How can a nanobody grip a surface where greasy side chains lie among charged ones, and where helices meet the backbone of a strand? That is the problem posed by this site on ParE, a plasmid stabilization system protein from Acetobacteraceae.

Target sequence: MRLVWAPTAIRHLREAGGFIAQDNPDAADALIARIAETADSLALFPTSGRAAADGRRILSVPRTPFRLVYQLEGGIILILAVWHGARAWPFDPR

Starting nanobody: DVQLVESGGGLVHPGGSLRLSCAASGRTASIQMTGWFRQAPGKDREFVAAITRRGGSTYYADSVQGRFTISRDNDKNSVYLQMNSLKPEDTAVYYCAAGLVANVILETDIFDYWGRGTQVTVSS

Predicted complex (target, then binder):
Amino acid sequence: MRLVWAPTAIRHLREAGGFIAQDNPDAADALIARIAETADSLALFPTSGRAAADGRRILSVPRTPFRLVYQLEGGIILILAVWHGARAWPFDPR
Amino acid sequence: DVQLVESGGGLVHPGGSLRLSCAASGRTASIQMTGWFRQAPGKDREFVAAITRRGGSTYYADSVQGRFTISRDNDKNSVYLQMNSLKPEDTAVYYCAAGLVANVILETDIFDYWGRGTQVTVSS
Repeated sequence: MRLVWAPTAIRHLREAGGFIAQDNPDAADALIARIAETADSLALFPTSGRAAADGRRILSVPRTPFRLVYQLEGGIILILAVWHGARAWPFDPR
Repeated sequence: DVQLVESGGGLVHPGGSLRLSCAASGRTASIQMTGWFRQAPGKDREFVAAITRRGGSTYYADSVQGRFTISRDNDKNSVYLQMNSLKPEDTAVYYCAAGLVANVILETDIFDYWGRGTQVTVSS
């Protein structure tokens, strides 16, 4: 399957890296790479995230508080968001 | 932060070859994709080629497929564009770009870092 990042998800990834970089730039770089690599794994294992509302799926990024919110659409894996578990969300993506 | 420095541009006759280099320095560990764009005078910047960090997958614009080859050297934090069978239409400023994600949609907004560009001129 083909992996596509929505613009909002790319912005979330940039923000996550920027937040951590204030205190630890090397950790920020490692976090960004881990999130991107976790998303890449969906090309091989597209159903590895748990099912959630409205056809969305959620995959935890190992050893981080971040989650990937994504959908499966016609041979495409669409990454919709990068979610931090401590961050307020307008509604829980489940 | 990340700095990208292009080199290898120049003047060449039609049918000739050039090899562009893009050296990355700084906080490069988060870069997942590196590529080349070009901009001819009076035209929009257009995608040329890209290579992923993981797996080394390559992507090419239709206009350069079979003539250009992108490659990477992880030890030198460098990406190369071998340009063969050059045409006057390949005349442009070539920019190196690097992004935090390996995306199949290769538009400018997925790339976070840009070099200053190197001129390639194909003329008799």

Numbering runs sequentially along each chain, not by an antibody scheme. Nothing here is measured: the structures are computed, and each change in binding reflects how a structure prediction model rates the variant's interface.

## Step 1: Asn103→Met

The binder's Asn103, in CDR3, lies against the target's Val4 and Trp5 and hydrogen-bonds to the Trp5 backbone. What does methionine do here?

Result: The variant ranks worse than the starting design, and the model cannot place it with confidence. Losing the polar amide beside the strand is a plausible cause.

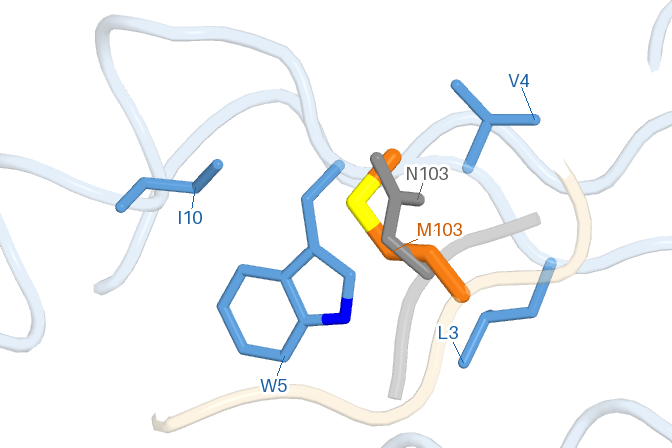
Asn103→Met near the target's Leu3, Val4, Trp5 and Ile10, with the old side chain gray, the new one orange and target residues blue. Throughout, dashed lines are the polar contacts of just the one model drawn; the text follows the consensus of the predictions, so the two can differ.

## Step 2: Gly55→Phe

Gly55, in the binder's CDR2, makes no lasting contact with the target. What happens when it gains an aromatic ring?

Result: Phenylalanine is predicted to boost binding and is kept. It rests on the target's Asp40 and Leu44, and covering that leucine probably outweighs the loss of the salt bridge from the binder's Arg54 to Asp40.

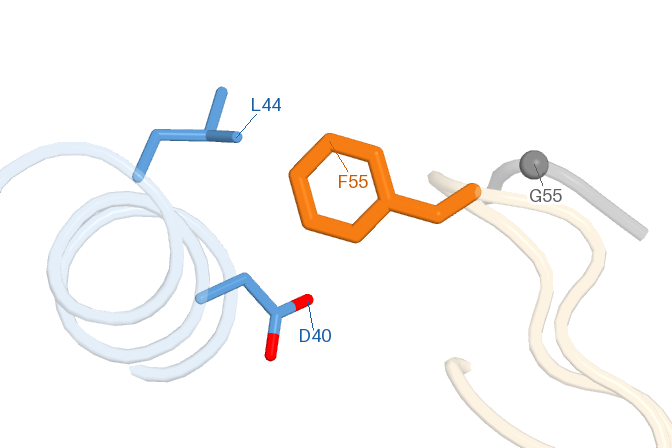
Gly55→Phe with the target's Asp40 and Leu44.

## Step 3: Asn103→Met

With Phe55 in place, the binder's Asn103 still touches the target's Trp5 and bonds to its backbone. How does methionine fare in this setting?

Result: It scores far below the best design so far, again without a reliable pose. This position seems to need a hydrogen-bonding side chain.

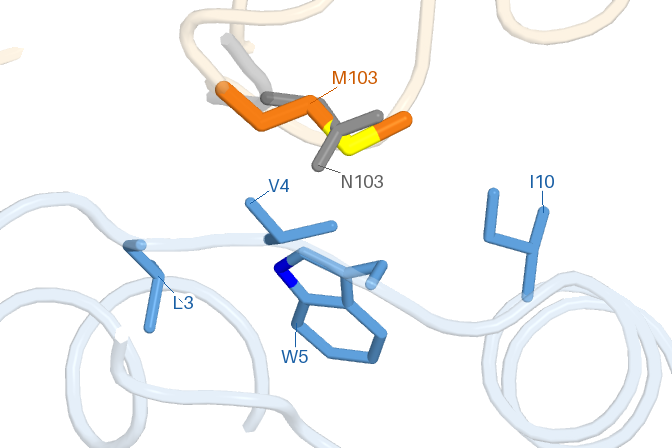
Asn103→Met with the target's Leu3, Val4, Trp5 and Ile10.

## Step 4: Leu100→Ile

The binder's Leu100, in CDR3, touches the target's Ile32. Does moving the side chain's branch point matter?

Result: Isoleucine ranks better and is carried forward. It reaches the target's Leu13 and Arg14 as well as Ile32, apparently fitting better between the helices. The gain comes although the binder's Arg27 loses its salt bridge to the target's Asp29.

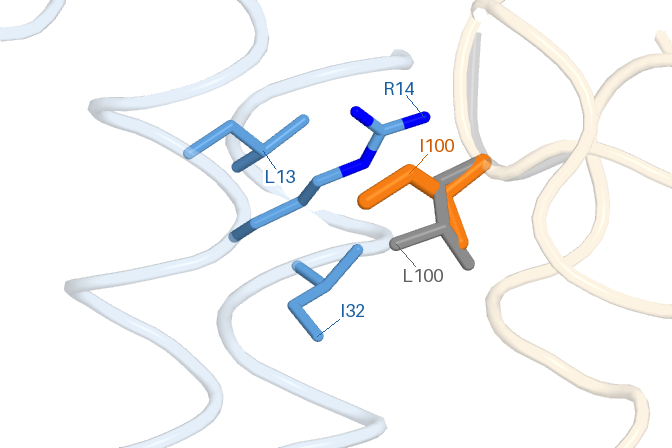
Leu100→Ile with the target's Leu13, Arg14 and Ile32.

## Step 5: Ile100→Val

The binder's Ile100 now spans the target's Leu13, Arg14 and Ile32. What is the effect of one carbon fewer?

Result: Valine is a far poorer predicted binder, even with the Arg27 salt bridge restored. It touches only Ile32, which suggests that branching is no use without reach.

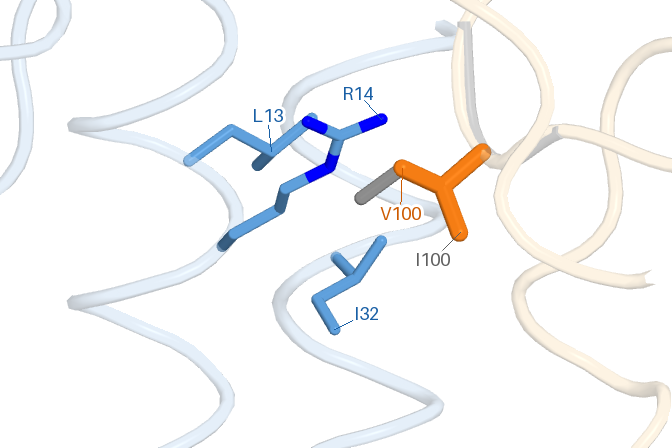
Ile100→Val with the target's Leu13, Arg14 and Ile32.

## Step 6: Arg54→Tyr

The binder's Arg54, in CDR2, hydrogen-bonds to the backbone of the target's Glu37 and leans on Asp40. How does tyrosine compare?

Result: The substitution is predicted to diminish binding. Tyrosine touches both residues but lacks the hydrogen bond, and a neutral ring probably suits this acidic patch less than a positive charge does.

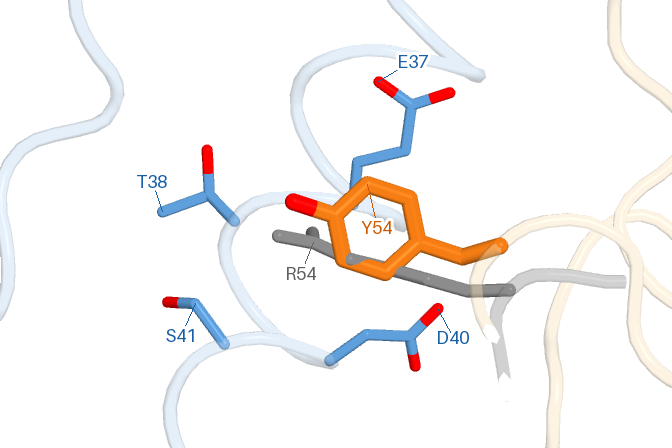
Arg54→Tyr with the target's Glu37, Thr38, Asp40 and Ser41.

## Step 7: Asp112→Phe

Asp112, in the binder's CDR3, forms a salt bridge with the target's Arg14. What comes of trading charge for a ring?

Result: The variant scores below the best design so far. Phenylalanine meets the target's Ile10 and Arg14, but this apparently cannot repay the lost salt bridge and the lost hydrogen bond between the binder's Asp109 backbone and Arg14.

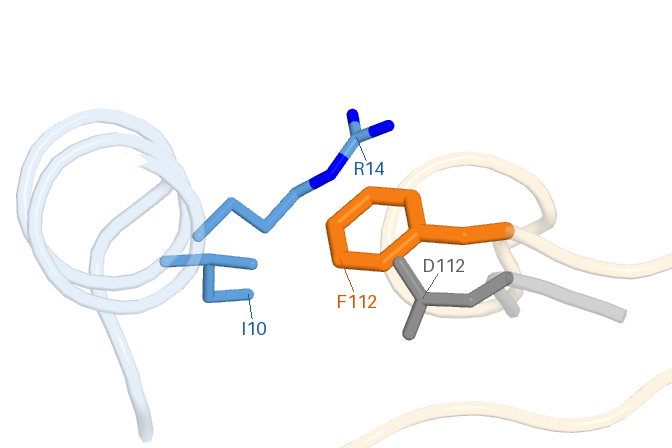
Asp112→Phe with the target's Ile10 and Arg14.

## Step 8: Val101→Ile/Ile105→Ser

In CDR3, Val101 sits against the target's Trp5 and Ile10, and Ile105 against its Val4. What if the first grows while the second turns small and polar?

Result: Together they rank far worse. Ile101 keeps the same partners, Ser105 has no stable contact, and the binder's Phe55 slips off the target's Asp40. Crowding at 101 or lost packing at 105 could be responsible, but the pair cannot be separated.

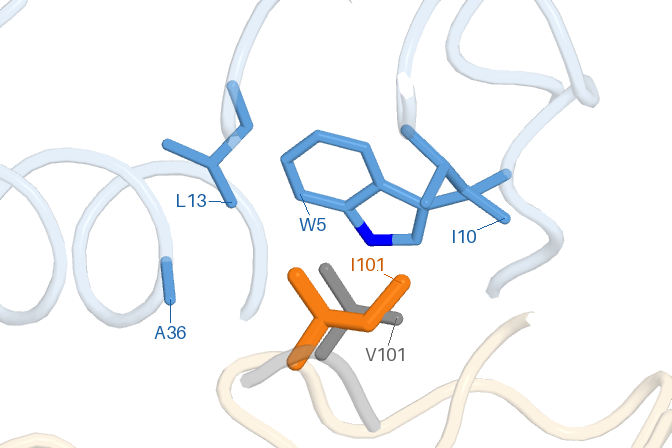
Val101→Ile with the target's Trp5, Ile10, Leu13 and Ala36.

## Step 9: Asn103→Thr

The binder's Asn103 still contacts the target's Trp5 and hydrogen-bonds to its backbone. How does a hydroxyl compare with the amide?

Result: Threonine gives a better predicted binder and is adopted. Both interactions survive, although the binder's Ile105 loses contact with the target's Val4. Unlike methionine, threonine remains short and polar, and its branching may favor an extended shape beside the strand.

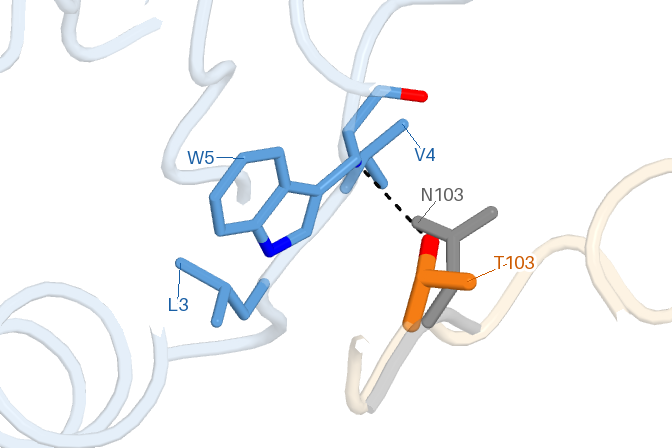
Asn103→Thr with the target's Leu3, Val4 and Trp5.

## Step 10: Ile110→Val

The binder's Ile110, in CDR3, rests on the target's Ile10. What does shortening it do?

Result: Valine scores above the best design so far and stays. It still touches Ile10, and the binder's Ile105 regains the target's Val4. The smaller side chain may let the loop settle more comfortably.

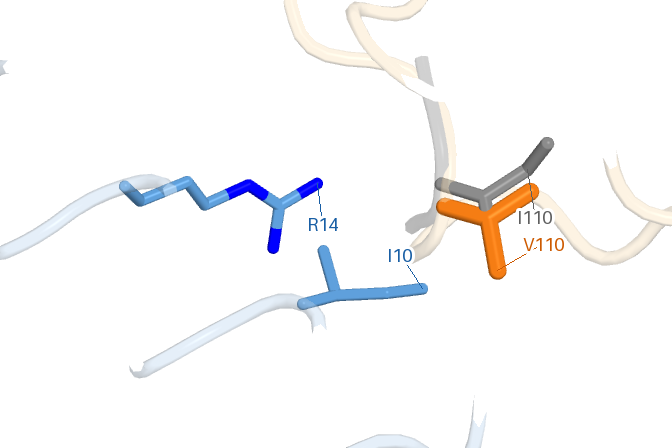
Ile110→Val with the target's Ile10 and Arg14.

## Step 11: Phe55→Pro

The binder's Phe55 covers the target's Asp40 and Leu44. How does proline's compact ring behave here?

Result: Predicted binding diminishes sharply. Like the original glycine, proline has no persistent target contact, so reach seems important. It may also strain the loop.

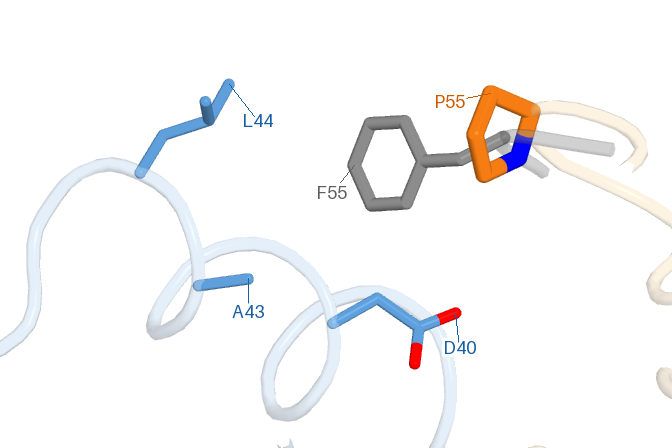
Phe55→Pro with the target's Asp40, Ala43 and Leu44.

## Step 12: Gln32→Met/Val104→Ala

Gln32, in CDR1, touches the target's Ala36. Val104, in CDR3, touches the target's Arg2 and pairs backbone to backbone with Leu3. What follows when both change?

Result: The pair ranks better, and both substitutions are retained. Met32 extends along the target's Ala33, Ala36 and Glu37, a plausible setting for a flexible nonpolar chain, and the binder's Ser30 gains contact with Ala33. Ala104 gives up Arg2 but keeps the backbone bond. Neither substitution can be credited alone.

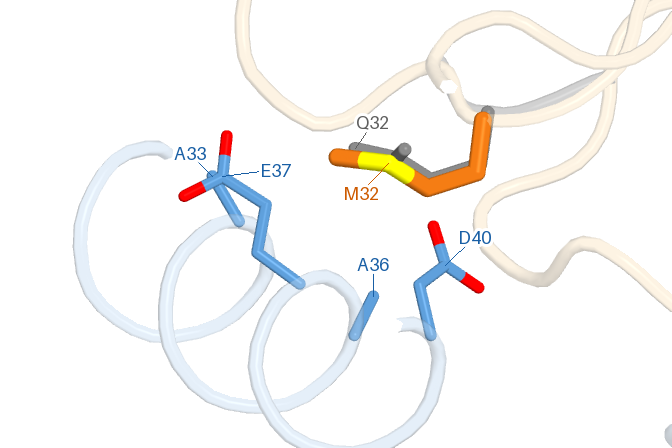
Gln32→Met with the target's Ala33, Ala36, Glu37 and Asp40.

## Step 13: Ser30→Arg

The binder's Ser30, in CDR1, hydrogen-bonds to the target's Asp29 through backbone and side chain, and also touches Ile32 and Ala33. What does a positive charge do here?

Result: Arginine is a poorer predicted binder. It forms a salt bridge with Asp29 and still touches Ile32, but the serine's hydrogen bonds disappear, as does one from the binder's Ala29 backbone. That close network appears more valuable than the charge pair.

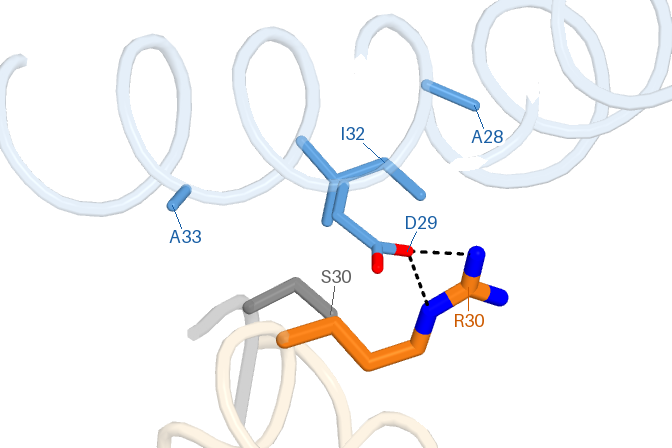
Ser30→Arg with the target's Ala28, Asp29, Ile32 and Ala33.

## Step 14: Ile100→Phe

The binder's Ile100 contacts the target's Leu13, Arg14 and Ile32. How does an aromatic side chain compare?

Result: The two rank about equally, so isoleucine remains. Phenylalanine misses Leu13 but touches both Arg14 and Ile32. Bridging those two may be what matters, since leucine and valine reach only Ile32.

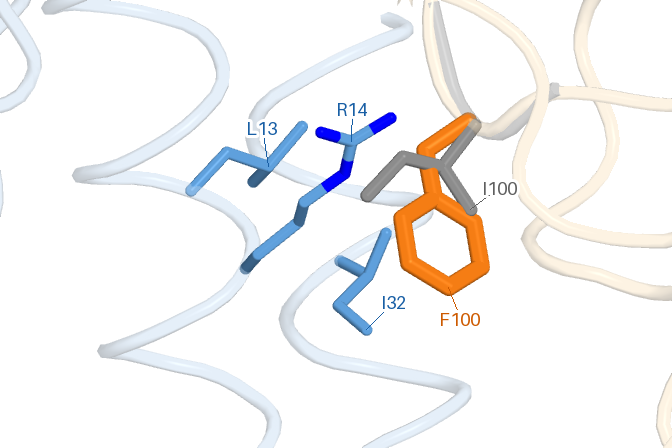
Ile100→Phe with the target's Leu13, Arg14 and Ile32.

## Step 15: Ile100→Leu/Val110→Glu

The binder's Ile100 links the target's Leu13, Arg14 and Ile32, while Val110 lies on the target's Ile10. What happens with leucine at the first position and an acid at the second?

Result: The variant scores far below the best design so far. Leu100 touches only Ile32, Glu110 sets a charge against nonpolar Ile10, and the CDR1 hydrogen bonds to the target's Asp29 vanish. Step 4 suggests that leucine carries some of the cost, while glutamate's share is unknown.

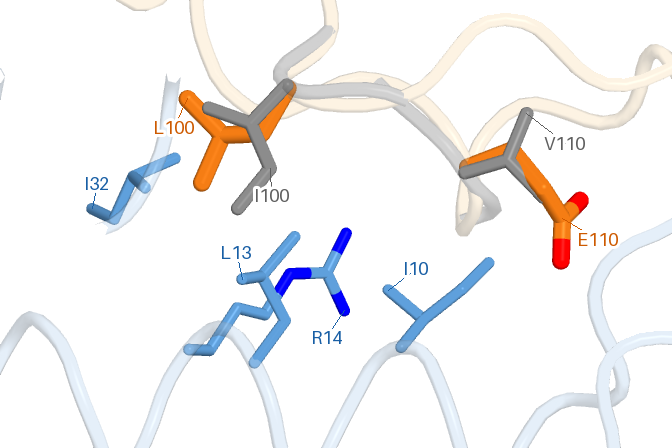
Ile100→Leu/Val110→Glu with the target's Ile10, Leu13, Arg14 and Ile32.

## Step 16: Ile105→Ala

The binder's Ile105 lies against the target's Val4. What does trimming it to a methyl group do?

Result: Predicted binding is essentially unchanged, and Ile105 stays. Alanine only grazes Val4, so this contact seems dispensable. The loss in step 8 may therefore owe more to Ile101 or to serine's polarity than to missing bulk.

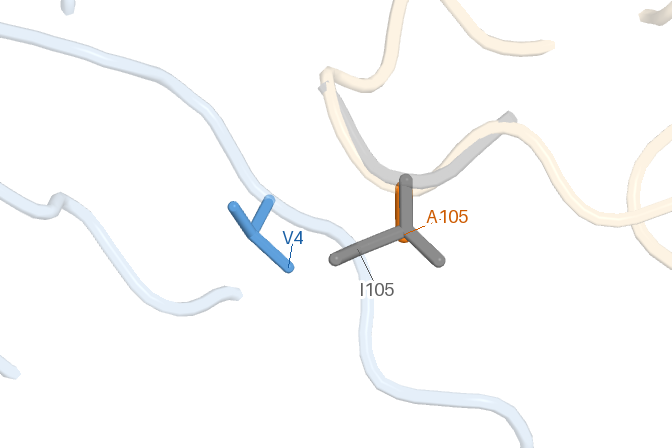
Ile105→Ala with the target's Val4.

## Step 17: Asp109→Leu

The binder's Asp109, in CDR3, hydrogen-bonds through its backbone to the target's Arg14. Does its side chain matter?

Result: Leucine ranks worse. The backbone bond persists, so local contacts do not explain the drop, though CDR1 loses its hydrogen bonds to the target's Asp29. Aspartate may help through loop shape or general attraction to Arg14.

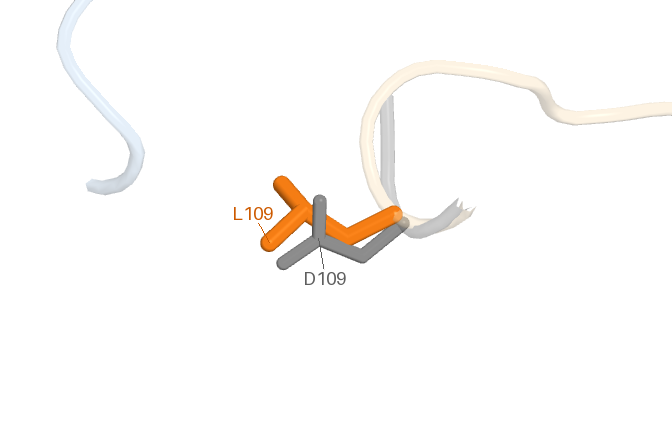
Asp109→Leu, with no target residue near enough to be drawn.

## Step 18: Ala29→Asn

The backbone of the binder's Ala29, in CDR1, hydrogen-bonds to the target's Asp29. What does an amide side chain add?

Result: Asparagine scores level with the best design so far, so alanine is left in place. It keeps the backbone bond and adds a side-chain bond to Asp29, which perhaps only replaces bonds to water.

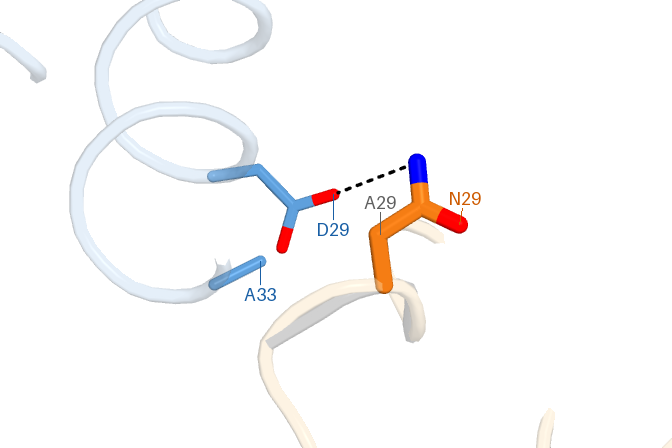
Ala29→Asn with the target's Asp29 and Ala33.

## What this target wants

The best design overall comes from step 12 and carries Gln32→Met/Gly55→Phe/Leu100→Ile/Asn103→Thr/Val104→Ala/Ile110→Val. It ranks far better than the start, with a confidently modelled interface.

Final sequence: DVQLVESGGGLVHPGGSLRLSCAASGRTASIMMTGWFRQAPGKDREFVAAITRRFGSTYYADSVQGRFTISRDNDKNSVYLQMNSLKPEDTAVYYCAAGIVATAILETDVFDYWGRGTQVTVSS

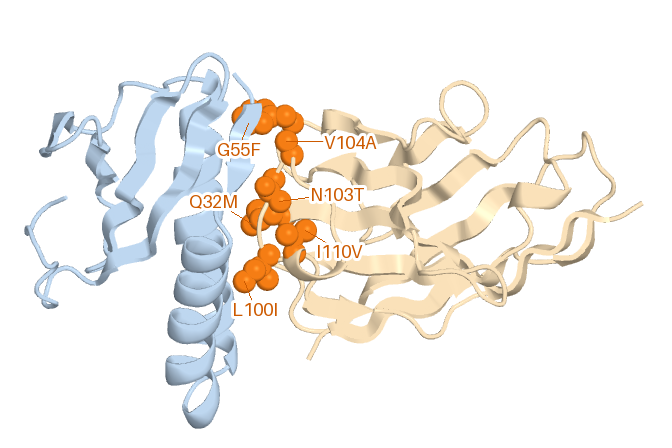
The whole final complex, with the target pale blue, the binder pale orange and side chains that differ from the start as orange spheres.

The predictions favor nonpolar side chains sized to their sites: isoleucine or phenylalanine at binder position 100 to bridge the target's Arg14 and Ile32, valine at 110 against Ile10, and phenylalanine at 55 over Leu44. Val101 lies on the target's Trp5 and Ile10, and Met32 is favored along the helix at Ala36, though only tested together with Ala104.

Around this packing, they favor short polar Thr103 bonding to the target's Trp5 backbone, Ser30 bonding to its Asp29, Arg54 beside its Glu37, and Asp109 and Asp112 facing its Arg14. Binder positions 29 and 105 tolerate the single substitutions tried.

They disfavor methionine at 103, too little reach at 55 or 100, and replacing those polar residues with bulk. Salt bridges alone are a poor guide: the one between the binder's Arg27 and the target's Asp29 returns in many variants that rank worse.